User: The target is an ArsR family transcriptional regulator from the Terrabacteria group, possibly just one domain of it: MDTTTFSALSEPTRLRIVELLLDGSLTVGDIADRLHIRQPQASKHLRTLLESGLVEVQAAANRRHYKLRPEPLQAMDAWLDDYRKMWEGRYDKLDDYLQQLKEREHQQNDNLGGMSSGEQNDV

The starting binder is a nanobody: QVQLQESGGGLVQPGGSLRLSCAASGDTDDIALLGWYRQSPGKQRELVATIASAGMTNHVYSVKGRFTISRENAKNAWYLQMNSLKPEDTGVYYCHADLWDLTDSWGQGTQVTVSS

Predicted structure:
């Protein structure tokens, strides 16, 4: 996992640019207009995004078009997925422990009713 | 400012190969996108291939698989390798640089002629 992606996205304007690009490619003029910033400001942010690997540039229709590269976001998703799996494992262990407590209470109640032979043997 | 100089054009038979070179000087670190364009007789200048400062390349469909754009990072030189040349590839080839300061530069062009 590359912290360069997180650093590039930590600036609010660059995050907004990435969000605009989710739907397709845009020119520097389009980005500047939508964000109500000047084109040189947008160009500086796009340079940072390109150098971080989040964005690529292509020539189309006599203009530069910027679009997202999926690889850095896919890497971030994979890293978060590892965290999700770790937390799910902790919940599973807690759930197992709670189930054990419920079974101990059930056995105690069965002993008051007489026979303990119906405990875990068939179930 | 960036200055561009093309070289490597010439006359070649159909099916042949040429390698075009674009040498850049000046503020070459400010290049965001470098491209090769061509102008056929009687037609408008059209994009052929691009390479971004991060290295991603793009080629138009008509040359994909035959032409390859590349960069020699340490030498401020870019190349267009043209294989399996066809008569319709004939034209003047231009190197073009788009800069991060939103200006651009063109080379003077190099002639490529594909004829039997």
């Amino acid at each position: 996992m590359d912290t360069t992606t997180f650093s590039a996205l930590s600036e609010p304007t660059r995050l907004r640019i990435v969000e605009l690009l989710l739907d397709g490619s845009l020119t520097v003029g389009d980005i500047a207009d939508r964000l109500h910033i000047r084109q040189p400001q947008a160009s500086k942010h796009l340079r940072t995004l390109l150098e971080s690997g989040l964005v690529e540039v292509q020539a189309a229709a006599n203009r530069r078009h910027y679009k997202l590269r999926p690889e850095p976001l896919q890497a971030m998703d994979a890293w978060l997925d590892d965290y999700r799996k770790m937390w799910e494992g902790r919940y599973d262990k807690l759930d197992d422990y709670l189930q054990q407590l419920k079974e101990r209470e059930h056995q105690q109640n069965d002993n008051l009713g007489g026979m303990s032979s119906g405990e875990q043997n068939d179930v | 400012q960036v200055q561009l100089q093309e070289s490597g054009g010439g006359l070649v038979q159909p099916g042949g190969s040429l390698r075009l070179s674009c040498a850049a000087s000046g503020d070459t670190d400010d290049i965001a996108l470098l491209g090769w364009y061509r102008q056929s007789p009687g037609k408008q200048r059209e994009l052929v291939a691009t390479i971004a400062s991060a290295g991603m390349t793009n080629h138009v469909y008509s040359v994909k698989g035959r032409f390859t754009i590349s960069r020699e990072n340490a030498k401020n030189a870019w190349y267009l390798q043209m294989n399996s040349l066809k008569p319709e590839d004939t034209g003047v080839y231009y190197c073009h640089a788009d800069l991060w300061d939103l200006t651009d530069s063109w080379g003077q062009g190099t002639q490529v002629t594909v004829s039997s």

How does it sit?

Expert: The structures and binding outcomes here are all computed, with no affinity measurements behind them. Numbering runs sequentially along each chain, without an antibody scheme.

The binder's CDR3 loop lays Trp100 against target helix residues Leu46, Arg47 and Leu50 and strand residue Tyr66, while its Leu102 rests on Val28, Gln39, Pro40 and Ser43. Binder Asp30 and Asp98 pair with the target's Arg47 and Arg64, respectively. Binder Leu33, Leu47 and Asn58 meet the target strand around Gln58 and Ala59. This design is the current lead to begin with.

User: Binder Asn58 hydrogen-bonds to target Gln58, and Asp98 forms a salt bridge with Arg64. How does a variant with asparagine 58 to aspartate and aspartate 98 to tyrosine bind?

Expert: It is predicted to bind more weakly than the current lead. No reliable pose emerges, and this pair alone cannot show which substitution is responsible.

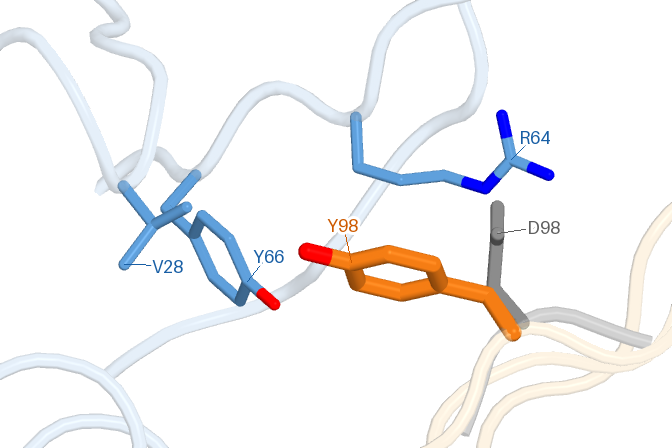
Aspartate 98 to tyrosine near target Val28, Arg64 and Tyr66, with the old side chain gray, the new one orange and the target's residues blue. Dashes in these pictures mark polar contacts in a single prediction; some don't hold up in repeat predictions, and the text doesn't count them.

User: Does aspartate 98 to tyrosine alone, replacing that partner of Arg64, gain or lose affinity?

Expert: It loses a great deal of predicted affinity, and its placement is uncertain. Either the lost charge or the added bulk could be the cause.

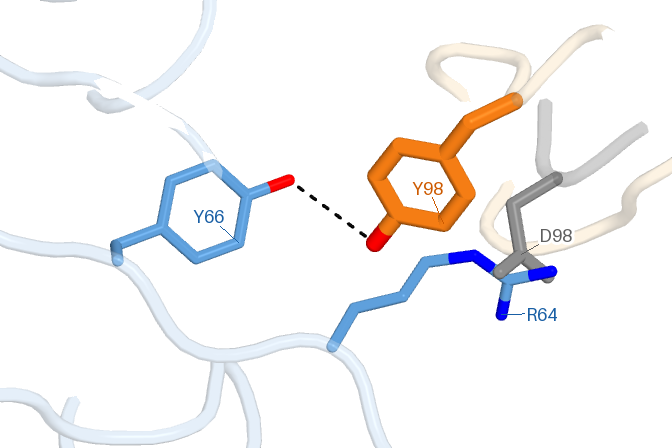
Aspartate 98 to tyrosine beside target Arg64 and Tyr66.

User: Does asparagine 58 to tyrosine, at the contact with target Gln58, improve or worsen binding?

Expert: It worsens predicted binding. There is no dependable pose, but a large ring may be unable to reproduce the small amide's fit against the strand.

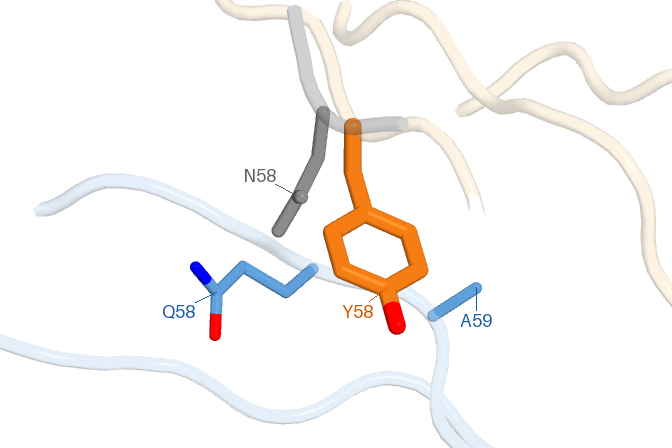
Asparagine 58 to tyrosine near target Gln58 and Ala59.

User: Binder Asp30 pairs with Arg47, and Ala54 touches Leu50. Are aspartate 30 to asparagine and alanine 54 to asparagine together harmful or helpful?

Expert: Very helpful in the prediction, and this variant becomes the current lead. Asn54 stays against Leu50 and adds a hydrogen bond to its backbone. Asn30 only grazes Arg47, and binder Leu33 loses contact with Gln58. The new bond plausibly outweighs the lost salt bridge, though neither substitution is isolated.

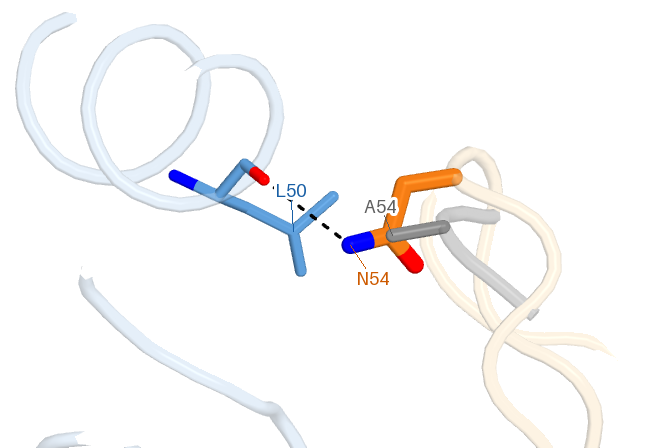
Alanine 54 to asparagine beside target Leu50.

User: Binder Asn54 now bonds to Leu50, and Trp100 lies against Leu46, Arg47, Leu50 and Tyr66. Do asparagine 54 to valine and tryptophan 100 to aspartate leave binding unchanged?

Expert: No, predicted binding falls sharply, with no settled pose. Valine's side chain cannot hydrogen-bond and aspartate cannot cover a broad nonpolar patch, so either could contribute.

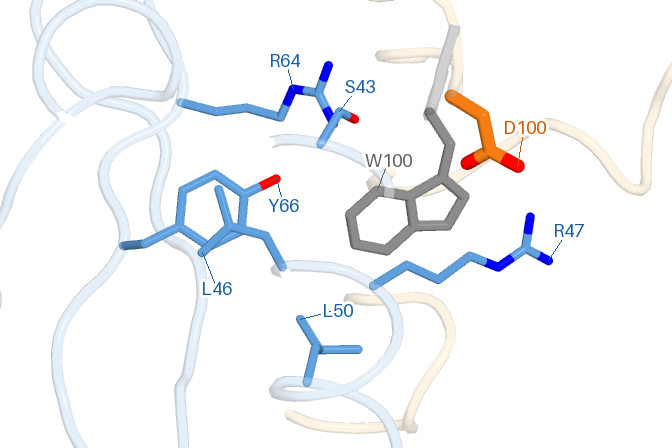
Tryptophan 100 to aspartate, laid onto the earlier design's pose, near target Leu46, Arg47, Leu50 and Tyr66.

User: Binder Asp98 pairs with Arg64, and Leu102 covers Val28, Gln39, Pro40 and Ser43. How does the variant with aspartate 98 to glutamate and leucine 102 to aspartate bind?

Expert: More weakly than the current lead, by prediction. Both new acids form salt bridges with Arg64, and binder Ala32 also settles against it, but leucine's contacts are gone. Extra charge pairing seems a poor exchange for that packing, although the two effects are entangled.

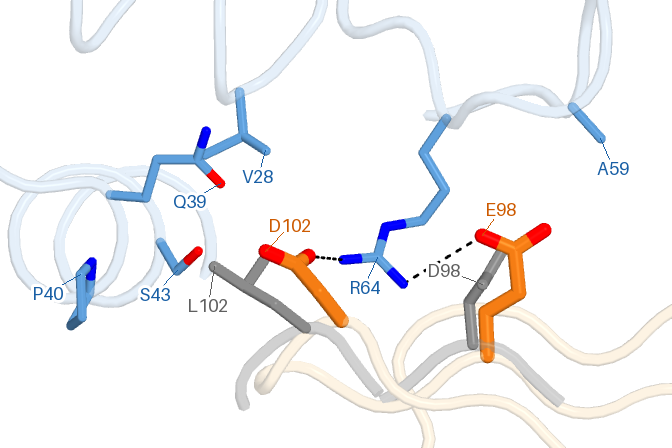
Leucine 102 to aspartate and aspartate 98 to glutamate near target Val28, Gln39, Pro40 and Arg64.

User: Does leucine 102 to arginine, on that same patch around Pro40, gain or lose affinity?

Expert: It is expected to lose heavily. Arg102 touches Val28 and hydrogen-bonds to Gln39, and binder Ala32 meets Arg64. However, the arginine leaves Pro40 and Ser43 and approaches the target's Arg63, so poorer packing and charge repulsion probably both count.

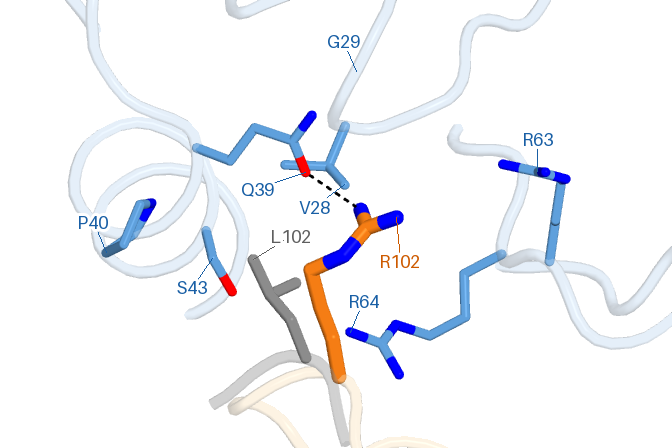
Leucine 102 to arginine near target Val28, Gln39 and Arg63.

User: Binder Ala32 only brushes Val57 and Arg64, while Leu99 bonds to Arg64 through its backbone. Do alanine 32 to glutamate and leucine 99 to glutamine improve or worsen binding?

Expert: They worsen it in the model. Gln99 keeps the backbone bond, and Glu32 pairs with Arg64 and both touches and hydrogen-bonds to Tyr66. Binder Trp100 loses Tyr66, suggesting that the new contacts displace a more valuable one.

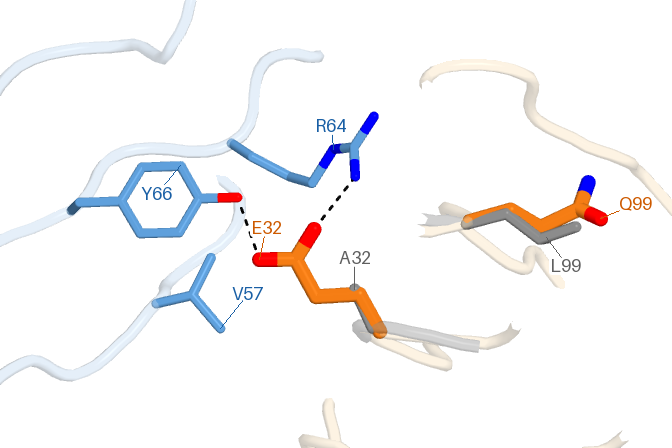
Alanine 32 to glutamate and leucine 99 to glutamine near target Val57, Arg64 and Tyr66.

User: Is tryptophan 100 to aspartate alone, at the patch around Leu46 and Leu50, harmful or helpful?

Expert: It is predicted to be very harmful, and no convincing pose remains. A small charged group probably cannot replace the broad indole ring on those leucines, even with Arg47 nearby.

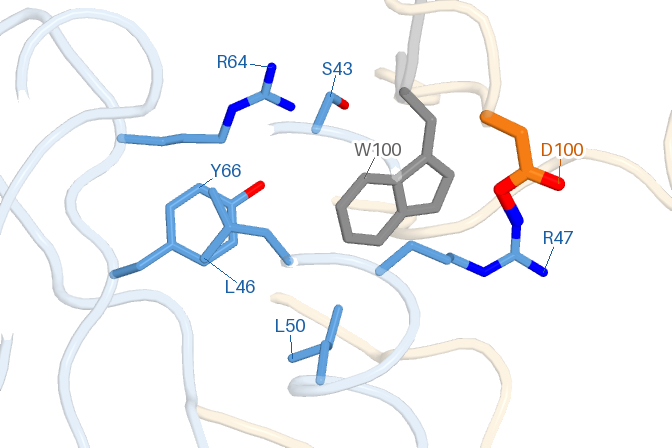
Tryptophan 100 to aspartate near target Leu46, Arg47, Leu50 and Tyr66.

User: Does asparagine 58 to proline, replacing the hydrogen-bond partner of target Gln58, leave binding unchanged?

Expert: No, computed binding goes down. Pro58 makes no lasting target contact, binder Thr57 picks up Glu56, and Leu102 loses Val28. Proline lacks the amide side chain and constrains the backbone, which may shift the binder.

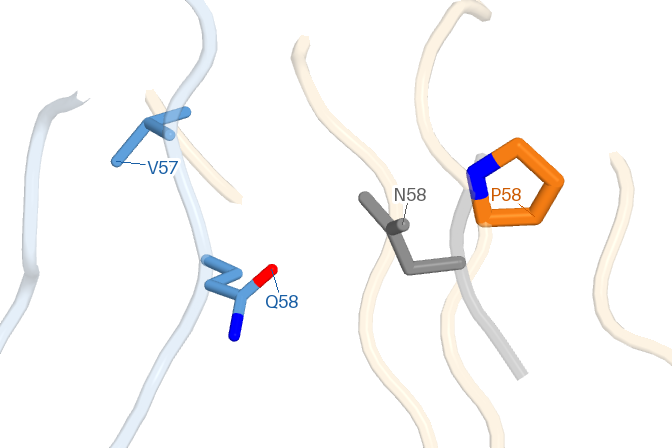
Asparagine 58 to proline near target Val57 and Gln58.

User: Binder Trp100 and Leu102 cover the patches around Leu50 and Pro40. How does a variant with tryptophan 100 to tyrosine and leucine 102 to threonine bind?

Expert: Far more weakly than the current lead, the prediction says, and without a trustworthy pose. Both replacements are smaller and more polar, so lost nonpolar coverage is plausible, but their shares are unknown.

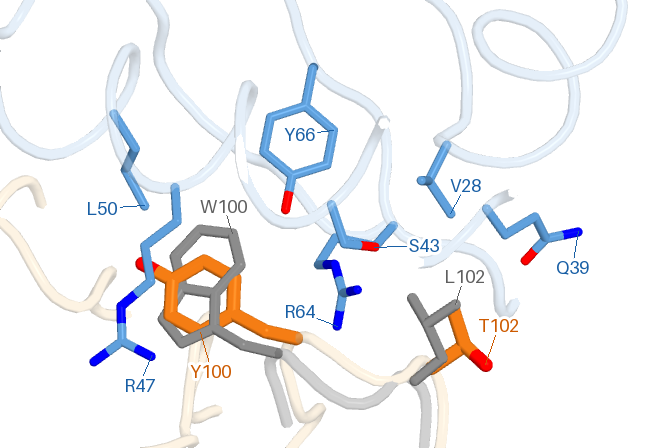
Tryptophan 100 to tyrosine and leucine 102 to threonine near target Val28, Gln39, Leu50 and Tyr66.

User: Does asparagine 54 to aspartate, at the bond to Leu50's backbone, gain or lose affinity?

Expert: Predicted affinity drops steeply, and the pose is unresolved. Aspartate has a similar shape but cannot donate a side-chain hydrogen bond, which matters if the partner is Leu50's carbonyl oxygen.

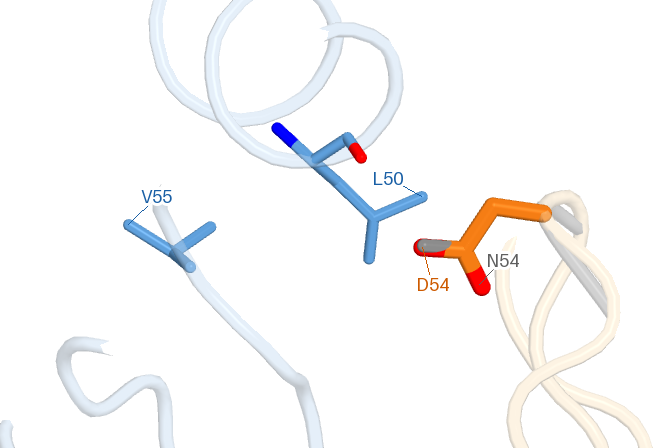
Asparagine 54 to aspartate, laid onto the earlier design's pose, near target Leu50 and Val55.

User: Does asparagine 54 to lysine, at that same Leu50 contact, improve or worsen binding?

Expert: It greatly worsens modelled binding, again with no firm pose. Lysine can donate hydrogen bonds but is long and charged. Since both charges fare badly, the site seems to prefer a compact, neutral residue.

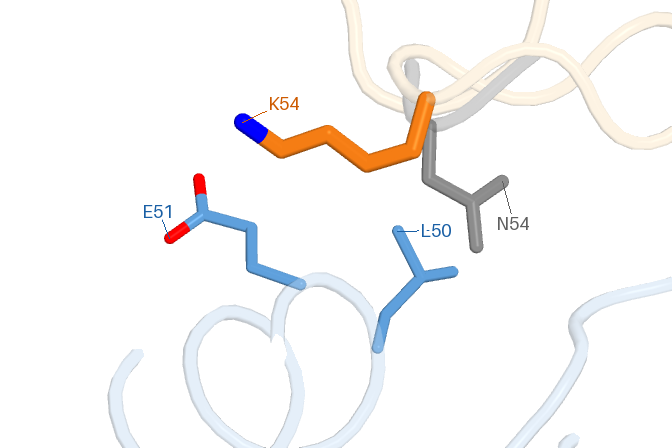
Asparagine 54 to lysine, laid onto the earlier design's pose, near target Leu50 and Glu51.

User: Binder Asp29 bonds to Arg47 through its backbone, and Asp98 pairs with Arg64. Are aspartate 29 to glycine and aspartate 98 to phenylalanine harmful or helpful?

Expert: Strongly harmful, as computed. Gly29 keeps the backbone bond. Phe98 lies against Asn62, Arg63 and Arg64 with no salt bridge, and binder Leu102 loses Val28. The ring may push CDR3 out of place, echoing tyrosine there, though Gly29 could contribute.

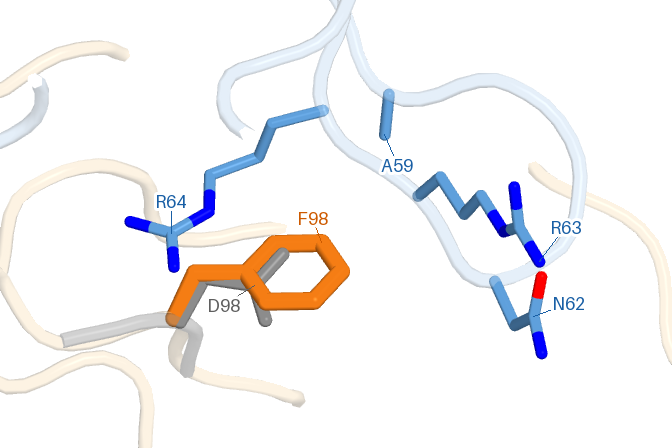
Aspartate 98 to phenylalanine near target Asn62, Arg63 and Arg64.

User: Binder Leu33 rests on Val57, Ala59 and Arg64, and Leu102 on the Pro40 patch. Do leucine 33 to tyrosine and leucine 102 to proline leave binding unchanged?

Expert: No, predicted binding goes far down, and the binder finds no clear position. Tyrosine might crowd the strands and proline might distort CDR3, but the pair cannot separate these ideas.

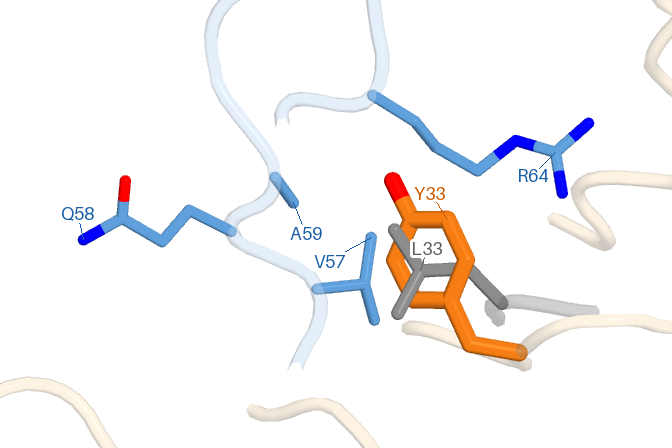
Leucine 33 to tyrosine near target Val57, Ala59 and Arg64.

User: In the current lead, binder Met56 touches Arg69 and Asp98 pairs with Arg64. How does the variant with methionine 56 to lysine and aspartate 98 to glutamine bind?

Expert: It is expected to bind much more weakly, with no reliable pose. Lysine could be repelled by Arg69, while glutamine lengthens and neutralizes the side chain at 98. Either may matter.

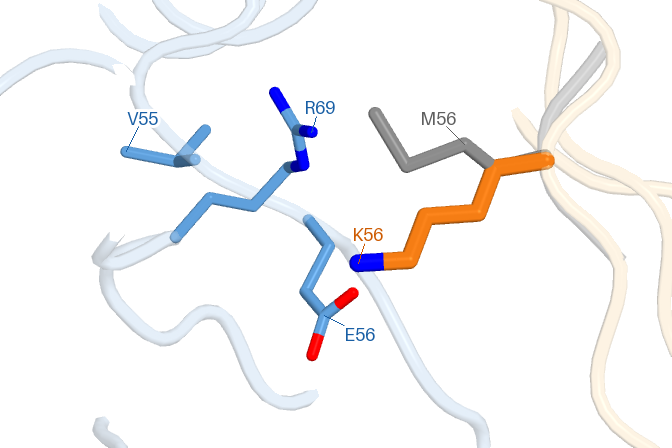
Methionine 56 to lysine, laid onto the earlier design's pose, near target Glu56 and Arg69.

User: Binder Ala52 lightly touches Leu50 and Val57, and Asn54 bonds to Leu50. Do alanine 52 to tyrosine and asparagine 54 to methionine gain or lose affinity?

Expert: They lose much predicted affinity and leave the pose in doubt. Together they add bulk close to the target and remove the amide, so crowding and a lost hydrogen bond are both candidates.

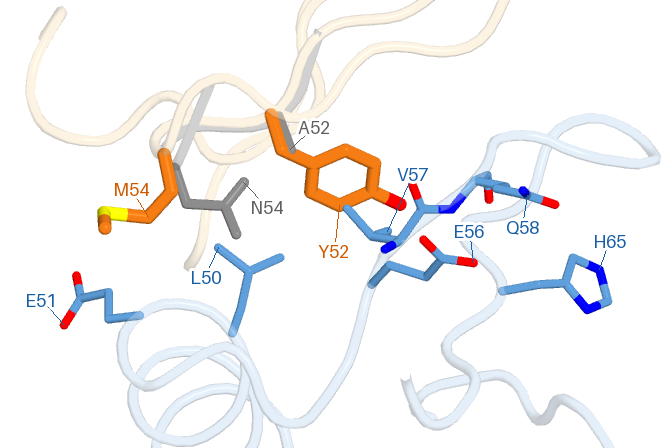
Alanine 52 to tyrosine and asparagine 54 to methionine, laid onto the earlier design's pose, near target Leu50, Glu51 and Val57.

User: Does aspartate 98 to glycine, at the salt bridge with Arg64, improve or worsen binding?

Expert: It improves predicted binding, and this variant becomes the current lead. Gly98 hardly contacts Arg64, so the salt bridge is dispensable and the contacts do not explain the gain. Every variant with a residue larger than aspartate here fares worse, so glycine may give CDR3 room or flexibility to settle.

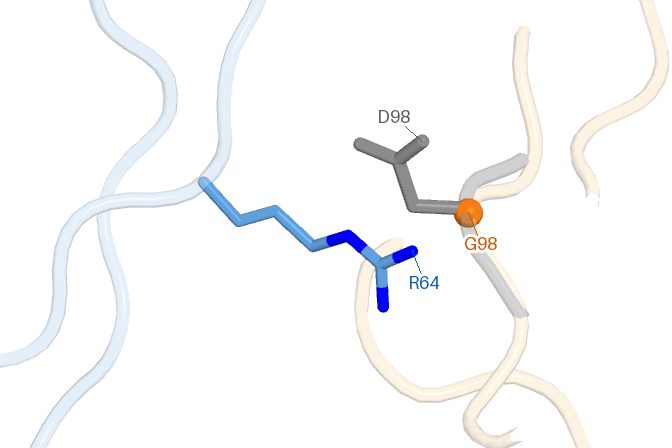
Aspartate 98 to glycine beside target Arg64.

User: Is leucine 102 to proline alone, against Val28, Gln39, Pro40 and Ser43, harmful or helpful?

Expert: Very harmful, according to the prediction. Pro102 only skims Gln39, Ser43 and Arg64, although binder Asp104 gains a salt bridge with Arg64. Proline probably lacks leucine's reach, and the new charge pair does not compensate.

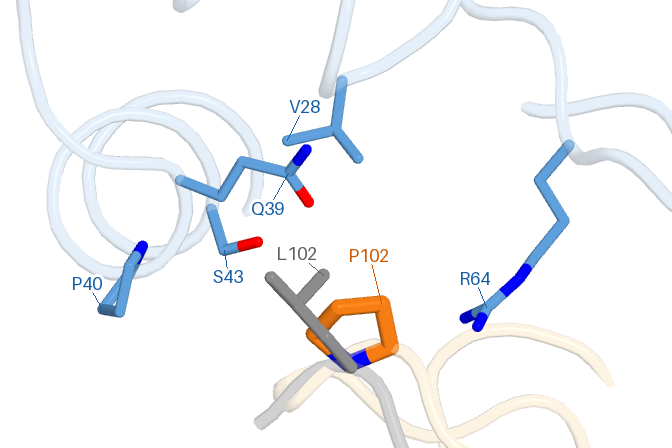
Leucine 102 to proline near target Val28, Gln39, Pro40, Ser43 and Arg64.

User: Which design is best overall?

Expert: The one carrying aspartate 30 to asparagine, alanine 54 to asparagine and aspartate 98 to glycine. It is predicted to bind far better than the start, with a confidently modelled interface.

Its sequence is: QVQLQESGGGLVQPGGSLRLSCAASGDTDNIALLGWYRQSPGKQRELVATIASNGMTNHVYSVKGRFTISRENAKNAWYLQMNSLKPEDTGVYYCHAGLWDLTDSWGQGTQVTVSS

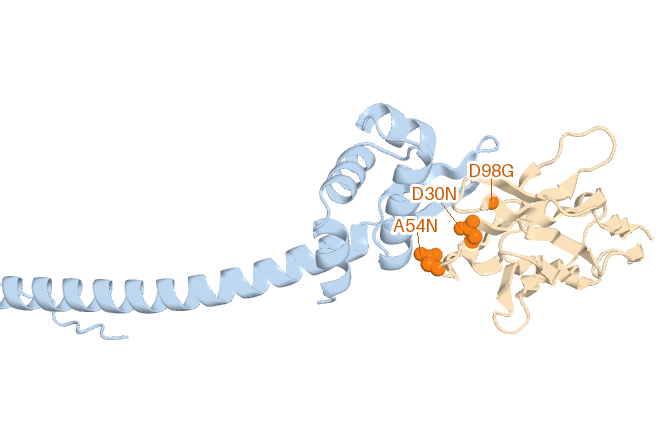
The whole final complex, with the target pale blue, the binder pale orange and the side chains that differ from the start as orange spheres.

User: What does this target want from a binder?

Expert: The predictions favor nonpolar coverage by CDR3: a broad aromatic, Trp100, on target Leu46, Arg47, Leu50 and Tyr66, and an aliphatic side chain, Leu102, on Val28, Gln39, Pro40 and Ser43. They also favor compact, neutral Asn54 bonding to Leu50's backbone, and glycine at binder position 98.

Supporting contacts come from binder Leu33 and Leu47 on the target's strands, Met56 on Glu56 and Arg69, and the backbones of Asp29, Leu99 and Trp100, which bond to Arg47, Arg64 and Ser43, respectively. Binder Asn58 is preferred to tyrosine or proline, although its Gln58 contact is not evident in the final model.

The predictions disfavor charge at binder position 54, aspartate at 100, arginine or proline at 102, and bulky rings at 98. The target's arginines invite salt bridges, but the best design does without both original ones, and variants that gain one while losing Trp100 or Leu102 packing are predicted to bind more weakly.